# Reading the interface of a minibinder against a SUKH-4 immunity protein

The target, a SUKH-4 family immunity protein from Paenibacillus: MKRVVVYDPDLVRSVNLPEKVEACLLKEGIPLIEPADAVLGVRFQSFADMGLLHAGERKLLPIGYEWEPESAILGLAQGSGHLCSFHPASGQSGFVNSDIRLFLLFLSCVRSFTASHSEGDQVTIWTAEEMRE

The starting design, a 67-residue minibinder: MKEIDAKEIGVTAEEVEKMSEEEKQKLAKKLAKKYDANDVALIITKSGKAYIILQKKDGEVLLIDLN

Co-folded model of the target and the binder:
Amino acid sequence: MKRVVVYDPDLVRSVNLPEKVEACLLKEGIPLIEPADAVLGVRFQSFADMGLLHAGERKLLPIGYEWEPESAILGLAQGSGHLCSFHPASGQSGFVNSDIRLFLLFLSCVRSFTASHSEGDQVTIWTAEEMRE
Amino acid sequence: MKEIDAKEIGVTAEEVEKMSEEEKQKLAKKLAKKYDANDVALIITKSGKAYIILQKKDGEVLLIDLN
């Protein structure tokens, strides 16, 4: 049984996510990833004390981070449920994926590929997402 | 995961390995636009092999072996 992140249901419901996205957070469960298992530095956690993030007029539900919470917070946009990054130091945000479920699939594909093709080698992975900044 | 012929990309693993960080990011952005992708991962092994994994907006994941 894999552990999942526990998100605050009231906070999640407050952002009016698409039904499938909300179910992913509250019913199916988003995996709790140990630091050593992170792909692209991505880990998920609750930010209950933080509430919603405000990137200009956009409200984001924080659900995880890339590399460090101080560097990039992953959040779901109110209404659309688009996965976005938010950079606390600059206040800037960017698009990451249209759907958390597709994002999880992508991470799984990358993890599986690197595990089968590493031969004990280090791999360097970098993505197009930085270009949206 | 569907494989795409590397000739459609027009770069080799050797060429990608020689790219700067900025050039690699530009390549990833170009491919994201070409394939209408949500995300593109460029993967380079220590031995110099290169691969591209991209996810189209419909969720289809494609693999490009540049070696």

The site includes a helical stretch of the target carrying Phe106, Val110 and Phe113, nearby Asn97, and a strand from Thr124 to Thr127. The binder's first strand pairs with that target strand, while its other strands and second helix lie alongside. Every structure and outcome here is a computed prediction, and none comes from an experiment.

Each candidate edits the running best, initially the starting design, and is compared with it. Edited residues always belong to the binder.

## 1. K29V/Q55W

Q: Helix residue Lys29 grazes the target's Ala128 and Met131. Gln55, in the second strand, hydrogen-bonds to target Asn97 and the Leu102 backbone and rests against Leu102 and Phe106. What follows from K29V/Q55W?

A: The pair is predicted to be severely damaging. The model cannot place the binder reliably. Tryptophan may be unable to reproduce glutamine's hydrogen bonds, though K29V could also contribute.

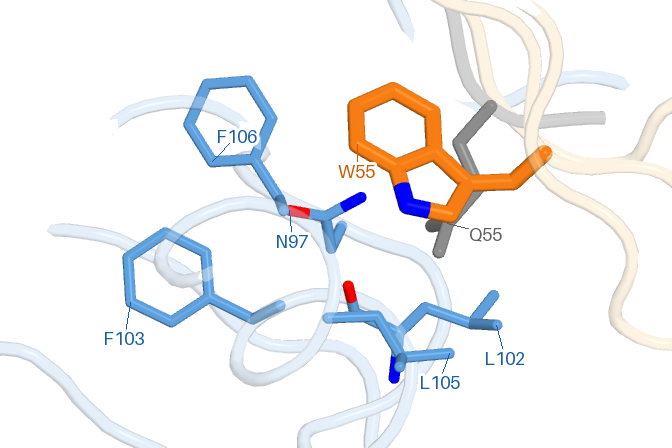
Q55W near target Asn97, Leu102 and Phe106, with the old side chain gray, the new one orange and target residues blue. The close-ups each come from a single predicted structure, whose polar contacts are dashed; the description keeps to bonds found in a majority of the models.

## 2. I44V/I53V

Q: Ile44 pairs its backbone with target Thr124, and second-strand Ile53 lies against target Phe106, Val110 and Phe113. What happens when I44V/I53V shortens both?

A: The modelled interaction gets weaker. Val44 keeps its pairing and touches target Trp126, which binder Leu42 stops packing against. Val53 retains only Val110, so reduced hydrophobic coverage is a plausible cause.

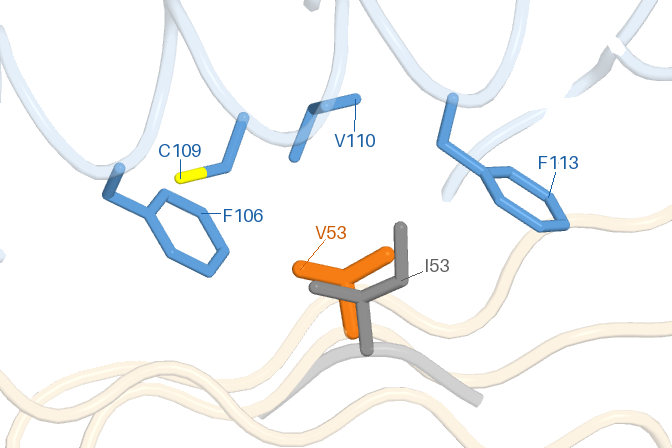
I53V beside target Phe106, Val110 and Phe113.

## 3. A28M

Q: Ala28, on the second helix, touches target Ala128. How does the longer side chain of A28M fare?

A: It is predicted to be neutral, and the running best stands. Met28 spans target Trp126, Thr127 and Ala128, while binder Gln25 gains hydrogen bonds to the target's Thr127 and Glu129 backbones. There appears to be room here, but the added contacts bring no evident gain.

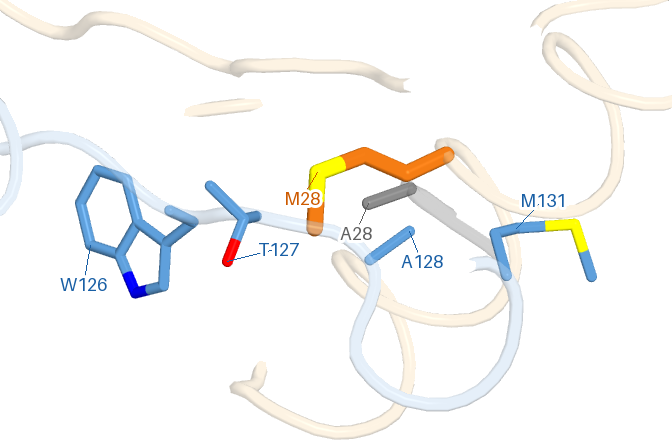
A28M with target Trp126, Thr127 and Ala128.

## 4. K46H/Q55Y

Q: Loop residue Lys46 shares a backbone hydrogen bond with target Gln122, and Gln55 links target Asn97 and Leu102. What does K46H/Q55Y do?

A: This candidate is far less likely to bind, by the model, and has no dependable docked position. A ring may fit poorly where glutamine's amide sat, but the histidine's effect cannot be separated out.

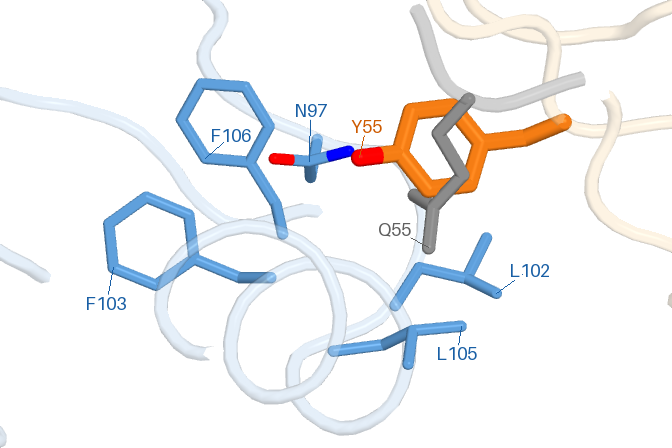
Q55Y near target Asn97, Leu102 and Phe106.

## 5. L42S/Q55N

Q: First-strand Leu42 meets target Trp126 through both backbone and side chain. What if L42S/Q55N shrinks it along with Gln55, the partner of target Asn97 and Leu102?

A: The prediction is strongly deleterious, again without a reliable complex. Serine offers little hydrophobic surface, and asparagine keeps the amide but may fall short of its partners. Either could be responsible.

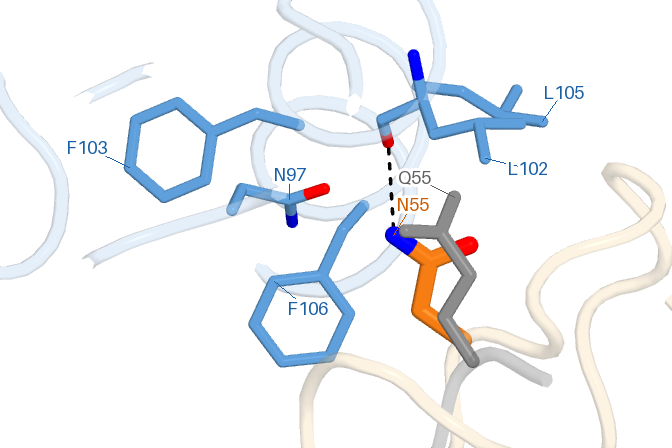
Q55N near target Asn97, Leu102 and Phe106.

## 6. Y51R

Q: Tyr51, in the second strand, leans on target Phe113. What is the effect of Y51R?

A: By the model, binding becomes less likely. Arg51 still touches Phe113 and hydrogen-bonds to target His117. Other contacts shift, with binder Asn38 and Gln55 both losing hydrogen bonds to target Asn97. That rearrangement, or the loss of aromatic packing, may outweigh the new bond.

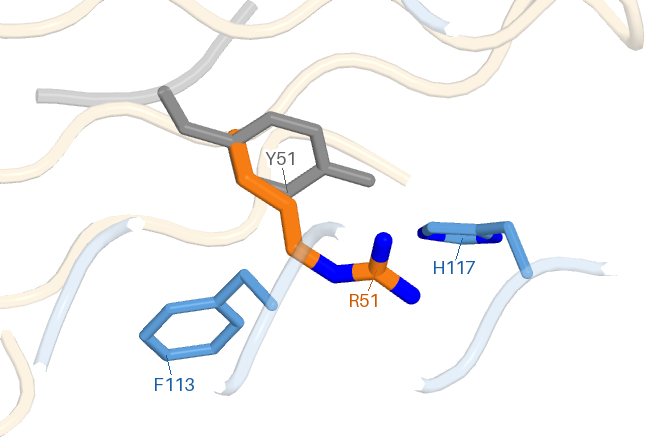
Y51R beside target Phe113 and His117.

## 7. K24L/Q25E

Q: Helix residues Lys24 and Gln25 both rest on target Trp126. How does K24L/Q25E compare?

A: It is predicted to be damaging. Leu24 stays on Trp126, but Glu25 makes no lasting contact, and binder Asn38 loses its hydrogen bond to target Asn97. A negative charge may be unwelcome near the target's acidic Glu129 and Glu130.

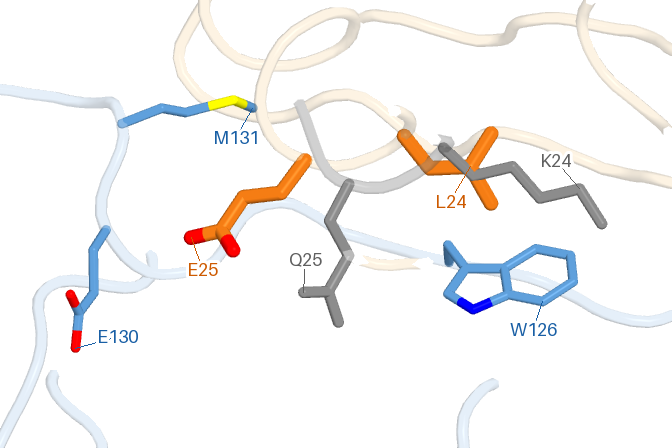
K24L/Q25E near target Trp126, Glu130 and Met131.

## 8. K29E/I53Y

Q: Lys29 brushes target Ala128 and Met131, while Ile53 covers target Phe106, Val110 and Phe113. What comes of K29E/I53Y?

A: A weaker modelled interaction results. Glu29 only skims Ala128. Tyr53 adds target Cys109 to its contacts, but binder Gln55 loses its bond to target Asn97. The ring may disturb the fit, although the charge reversal could matter too.

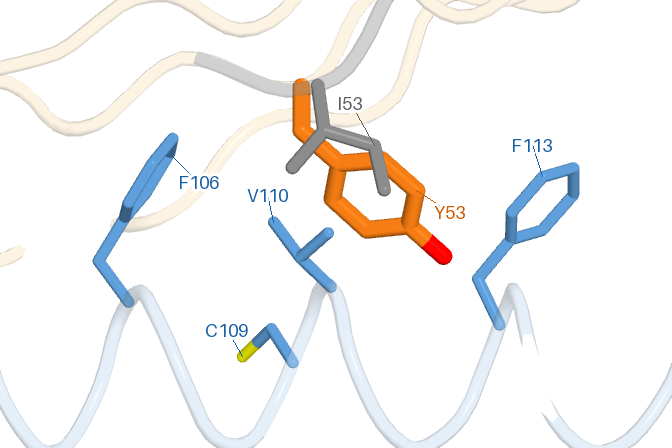
I53Y against target Phe106, Cys109, Val110 and Phe113.

## 9. Q25Y/A41F

Q: Gln25 touches target Trp126, and first-strand Ala41 touches target Phe106. What happens when Q25Y/A41F makes both aromatic?

A: The combination is predicted to be deleterious. Tyr25 contacts target Trp126 and Met131, and Phe41 reaches target Leu40, Phe106, Ile125 and Thr127. These broader contacts do not explain the decline, though crowding is possible.

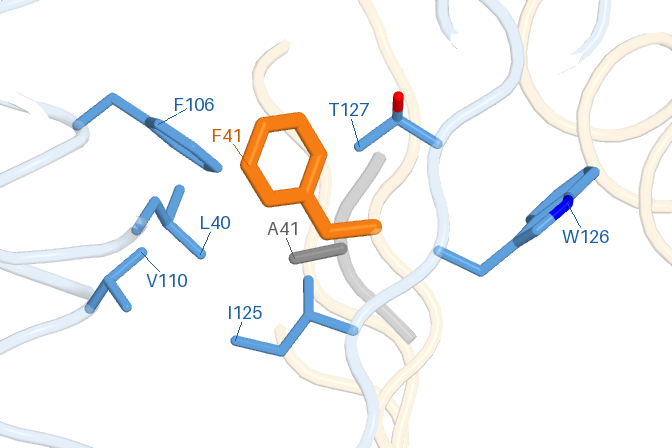
A41F among target Leu40, Phe106, Ile125 and Thr127.

## 10. E21I/L42F

Q: Helix residue Glu21 hardly reaches target Trp126, which Leu42 pairs with and packs against. What does E21I/L42F change?

A: The edits are predicted to be tolerated, with no real gain, and are not kept. Both new side chains contact Trp126, the backbone pairing survives, and binder Ser47 gains hydrogen bonds to target Asp121. This surface seems to accept different hydrophobic shapes.

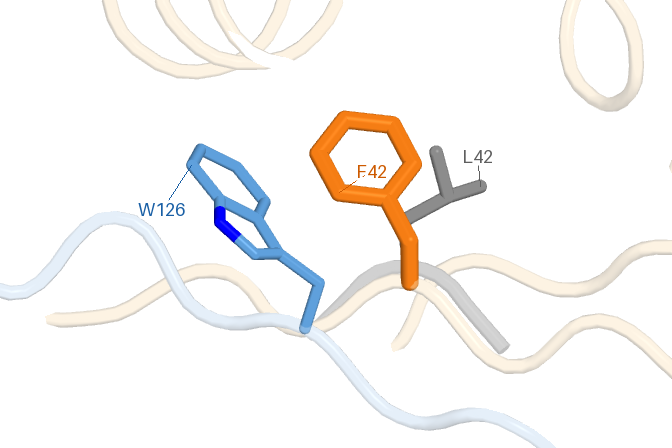
L42F beside target Trp126.

## 11. N38I/D39N

Q: In the first strand, Asn38 touches and hydrogen-bonds to target Asn97, while Asp39 sits against target Phe106. How does N38I/D39N fare?

A: It is predicted to be advantageous and becomes the running best. Ile38 keeps touching Asn97 without the hydrogen bond, and Asn39 stays on Phe106. Removing a charge beside an aromatic ring may ease burial, but neither edit is tested alone.

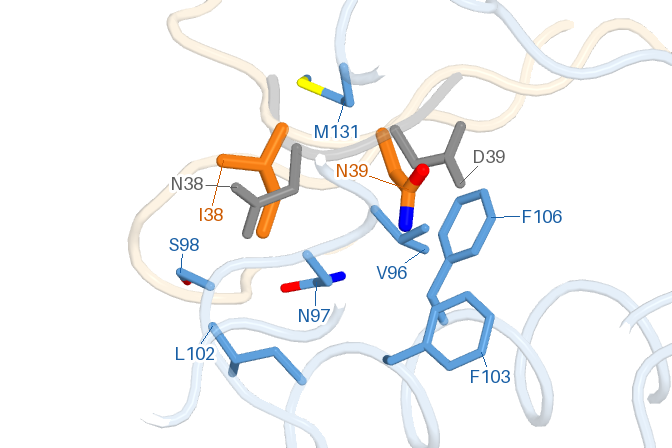
N38I/D39N near target Val96, Asn97 and Phe106.

## 12. N39W/K46R

Q: Asn39 rests on target Phe106, and the Lys46 backbone hydrogen-bonds to target Asp121 and Gln122. What follows from N39W/K46R?

A: The modelled interaction gets much weaker. Trp39 bonds to the target's Val96 backbone and contacts Val96, Phe103, Phe106, Ile125 and Thr127. Arg46 forms a salt bridge with Asp121 but loses the backbone bonds. That loss, or tryptophan's bulk, may be responsible.

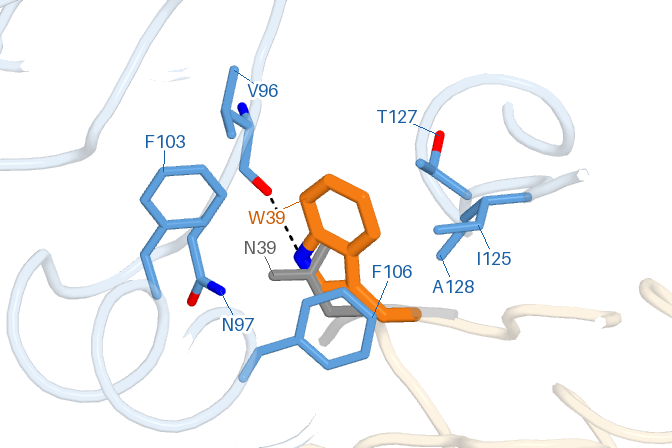
N39W among target Val96, Phe103, Phe106, Ile125 and Thr127.

## 13. I53T

Q: In the running best, Ile53 packs against target Val110 and Phe113. What does the smaller, polar threonine of I53T do?

A: This edit alone is predicted to be highly damaging. Thr53 loses Phe113 and only grazes target Phe106 and Val110. It probably underfills the hydrophobic patch while bringing a hydroxyl into it.

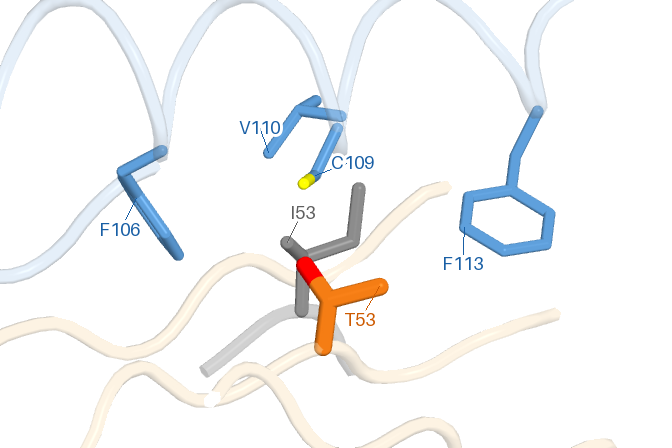
I53T facing target Phe106, Val110 and Phe113.

## 14. A41V

Q: Ala41 now has only faint contact with target Phe106, Ile125, Trp126 and Thr127. What is the result of A41V?

A: The design is more likely to bind, by the model, and the edit is carried forward. Val41 settles against target Leu40, Phe106 and Trp126, and binder Ser47 gains a hydrogen bond to target Glu119. Valine suits strands and probably fills a gap where phenylalanine may have been too large.

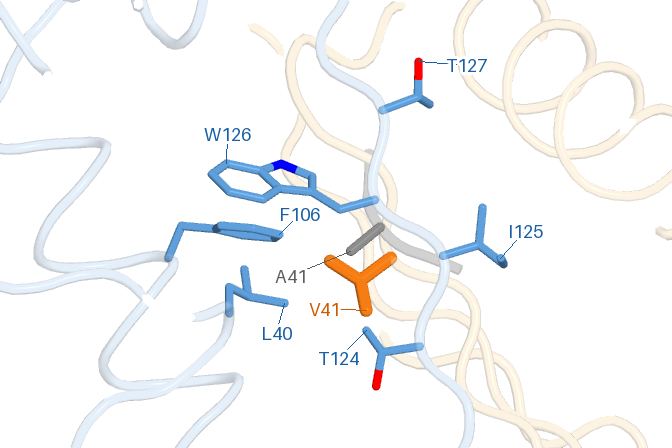
A41V among target Leu40, Phe106 and Trp126.

## 15. A32L/I53E

Q: Helix residue Ala32 touches target Glu129, and Ile53 touches target Val110 and Phe113. How does A32L/I53E turn out?

A: It is predicted to be sharply deleterious. Leu32 just brushes target Ala128, and binder Thr45 loses a hydrogen bond to target Glu119. Glu53 keeps isoleucine's contacts, but burying its charge there is probably costly. A32L may share the blame.

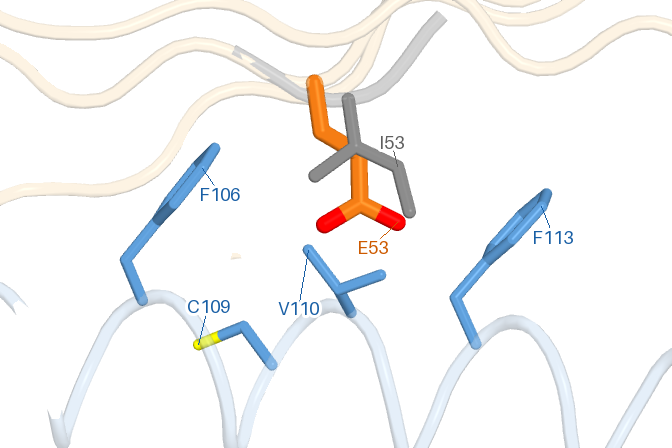
I53E against target Val110 and Phe113.

## 16. A28L/V40I

Q: Ala28 now touches target Thr127, with which first-strand Val40 pairs its backbone. What does A28L/V40I bring?

A: The modelled interaction gets stronger, making this the running best. Leu28 covers target Trp126, Thr127 and Ala128, and Ile40 trades the pairing for contact with target Met131. Binder Gln25 bonds to the Thr127 and Glu129 backbones. Added packing may help, but A28M made similar contacts without predicted benefit, so Leu28 cannot take sole credit.

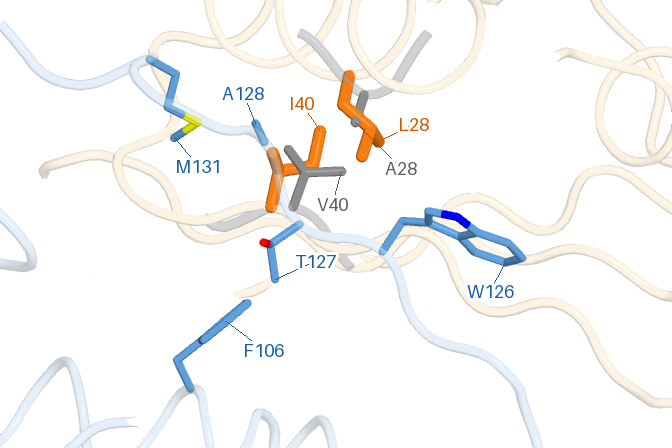
A28L/V40I near target Trp126, Thr127, Ala128 and Met131.

## 17. N39Y

Q: Asn39 now hydrogen-bonds to target Asn97 and the Val96 backbone while touching Phe106. What happens with N39Y?

A: Binding is much less likely, by the model. Tyr39 contacts target Leu40, Phe103 and Phe106 but forfeits the hydrogen bonds. Together with the N39W candidate, this suggests that a compact amide fits better than a large ring.

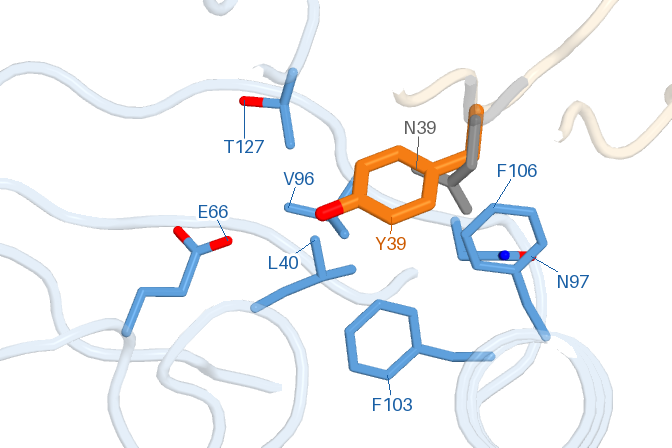
N39Y near target Leu40, Val96, Asn97, Phe103 and Phe106.

## 18. K29D/L63A

Q: Lys29 skims target Ala128 and Glu129, and third-strand Leu63 rests on target Phe113. What is the effect of K29D/L63A?

A: The pair is predicted to be damaging. Asp29 bonds to the Glu129 backbone and Ala63 still touches Phe113, but binder Ile43 loses Phe113, and binder Ala32 and Ile40 lose target Met131. Thinner packing or charge repulsion could be the cause.

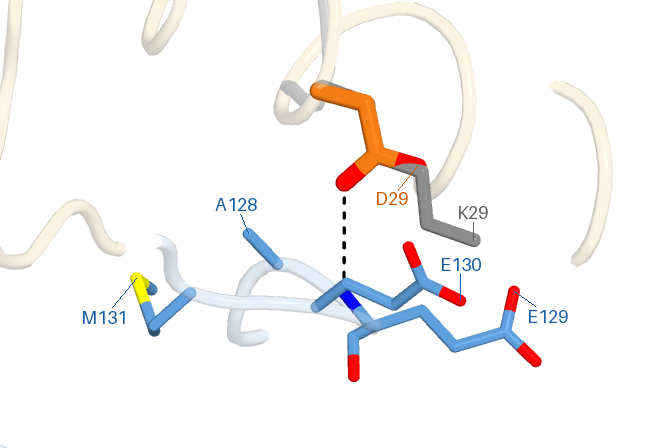
K29D near target Ala128, Glu129, Glu130 and Met131.

## What the target wants

The best design overall is candidate 16, carrying A28L/N38I/D39N/V40I/A41V. It is far more likely to bind than the start, by the model, and its interface is predicted with confidence.

Its sequence: MKEIDAKEIGVTAEEVEKMSEEEKQKLLKKLAKKYDAINIVLIITKSGKAYIILQKKDGEVLLIDLN

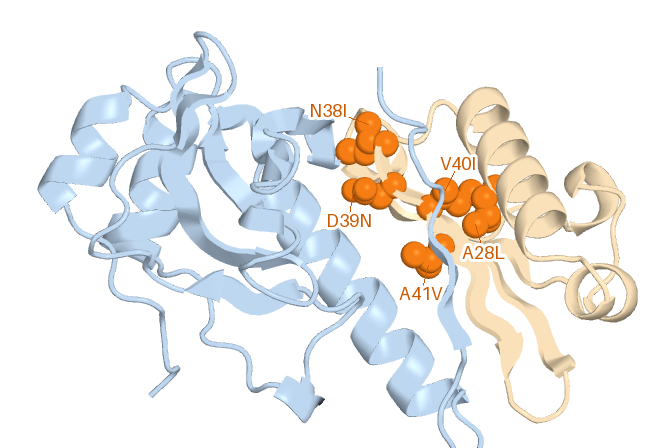
The whole final complex, with the target pale blue, the binder pale orange and side chains that differ from the start as orange spheres.

The predictions favor a binder strand that pairs with target Thr124 and Trp126 through positions 44 and 42, backed by well-fitted hydrophobic side chains. Binder Val41 fills the space by target Phe106, while Ile43, Tyr51, Ile53 and Leu63 surround target Phe113. Single edits support valine at 41, isoleucine at 53 and tyrosine at 51. Binder Leu28 and Ile40, favored as a pair, extend the packing from target Trp126 to Met131.

Near target Asn97, the predictions favor neutral amides: asparagine at binder position 39, beside Ile38, and probably glutamine at 55, whose replacements all came with a second edit. They disfavor large rings at 39, smaller or polar residues at 53 and, less certainly, acids at 25 and 29. Extra contacts alone are a poor guide to predicted binding.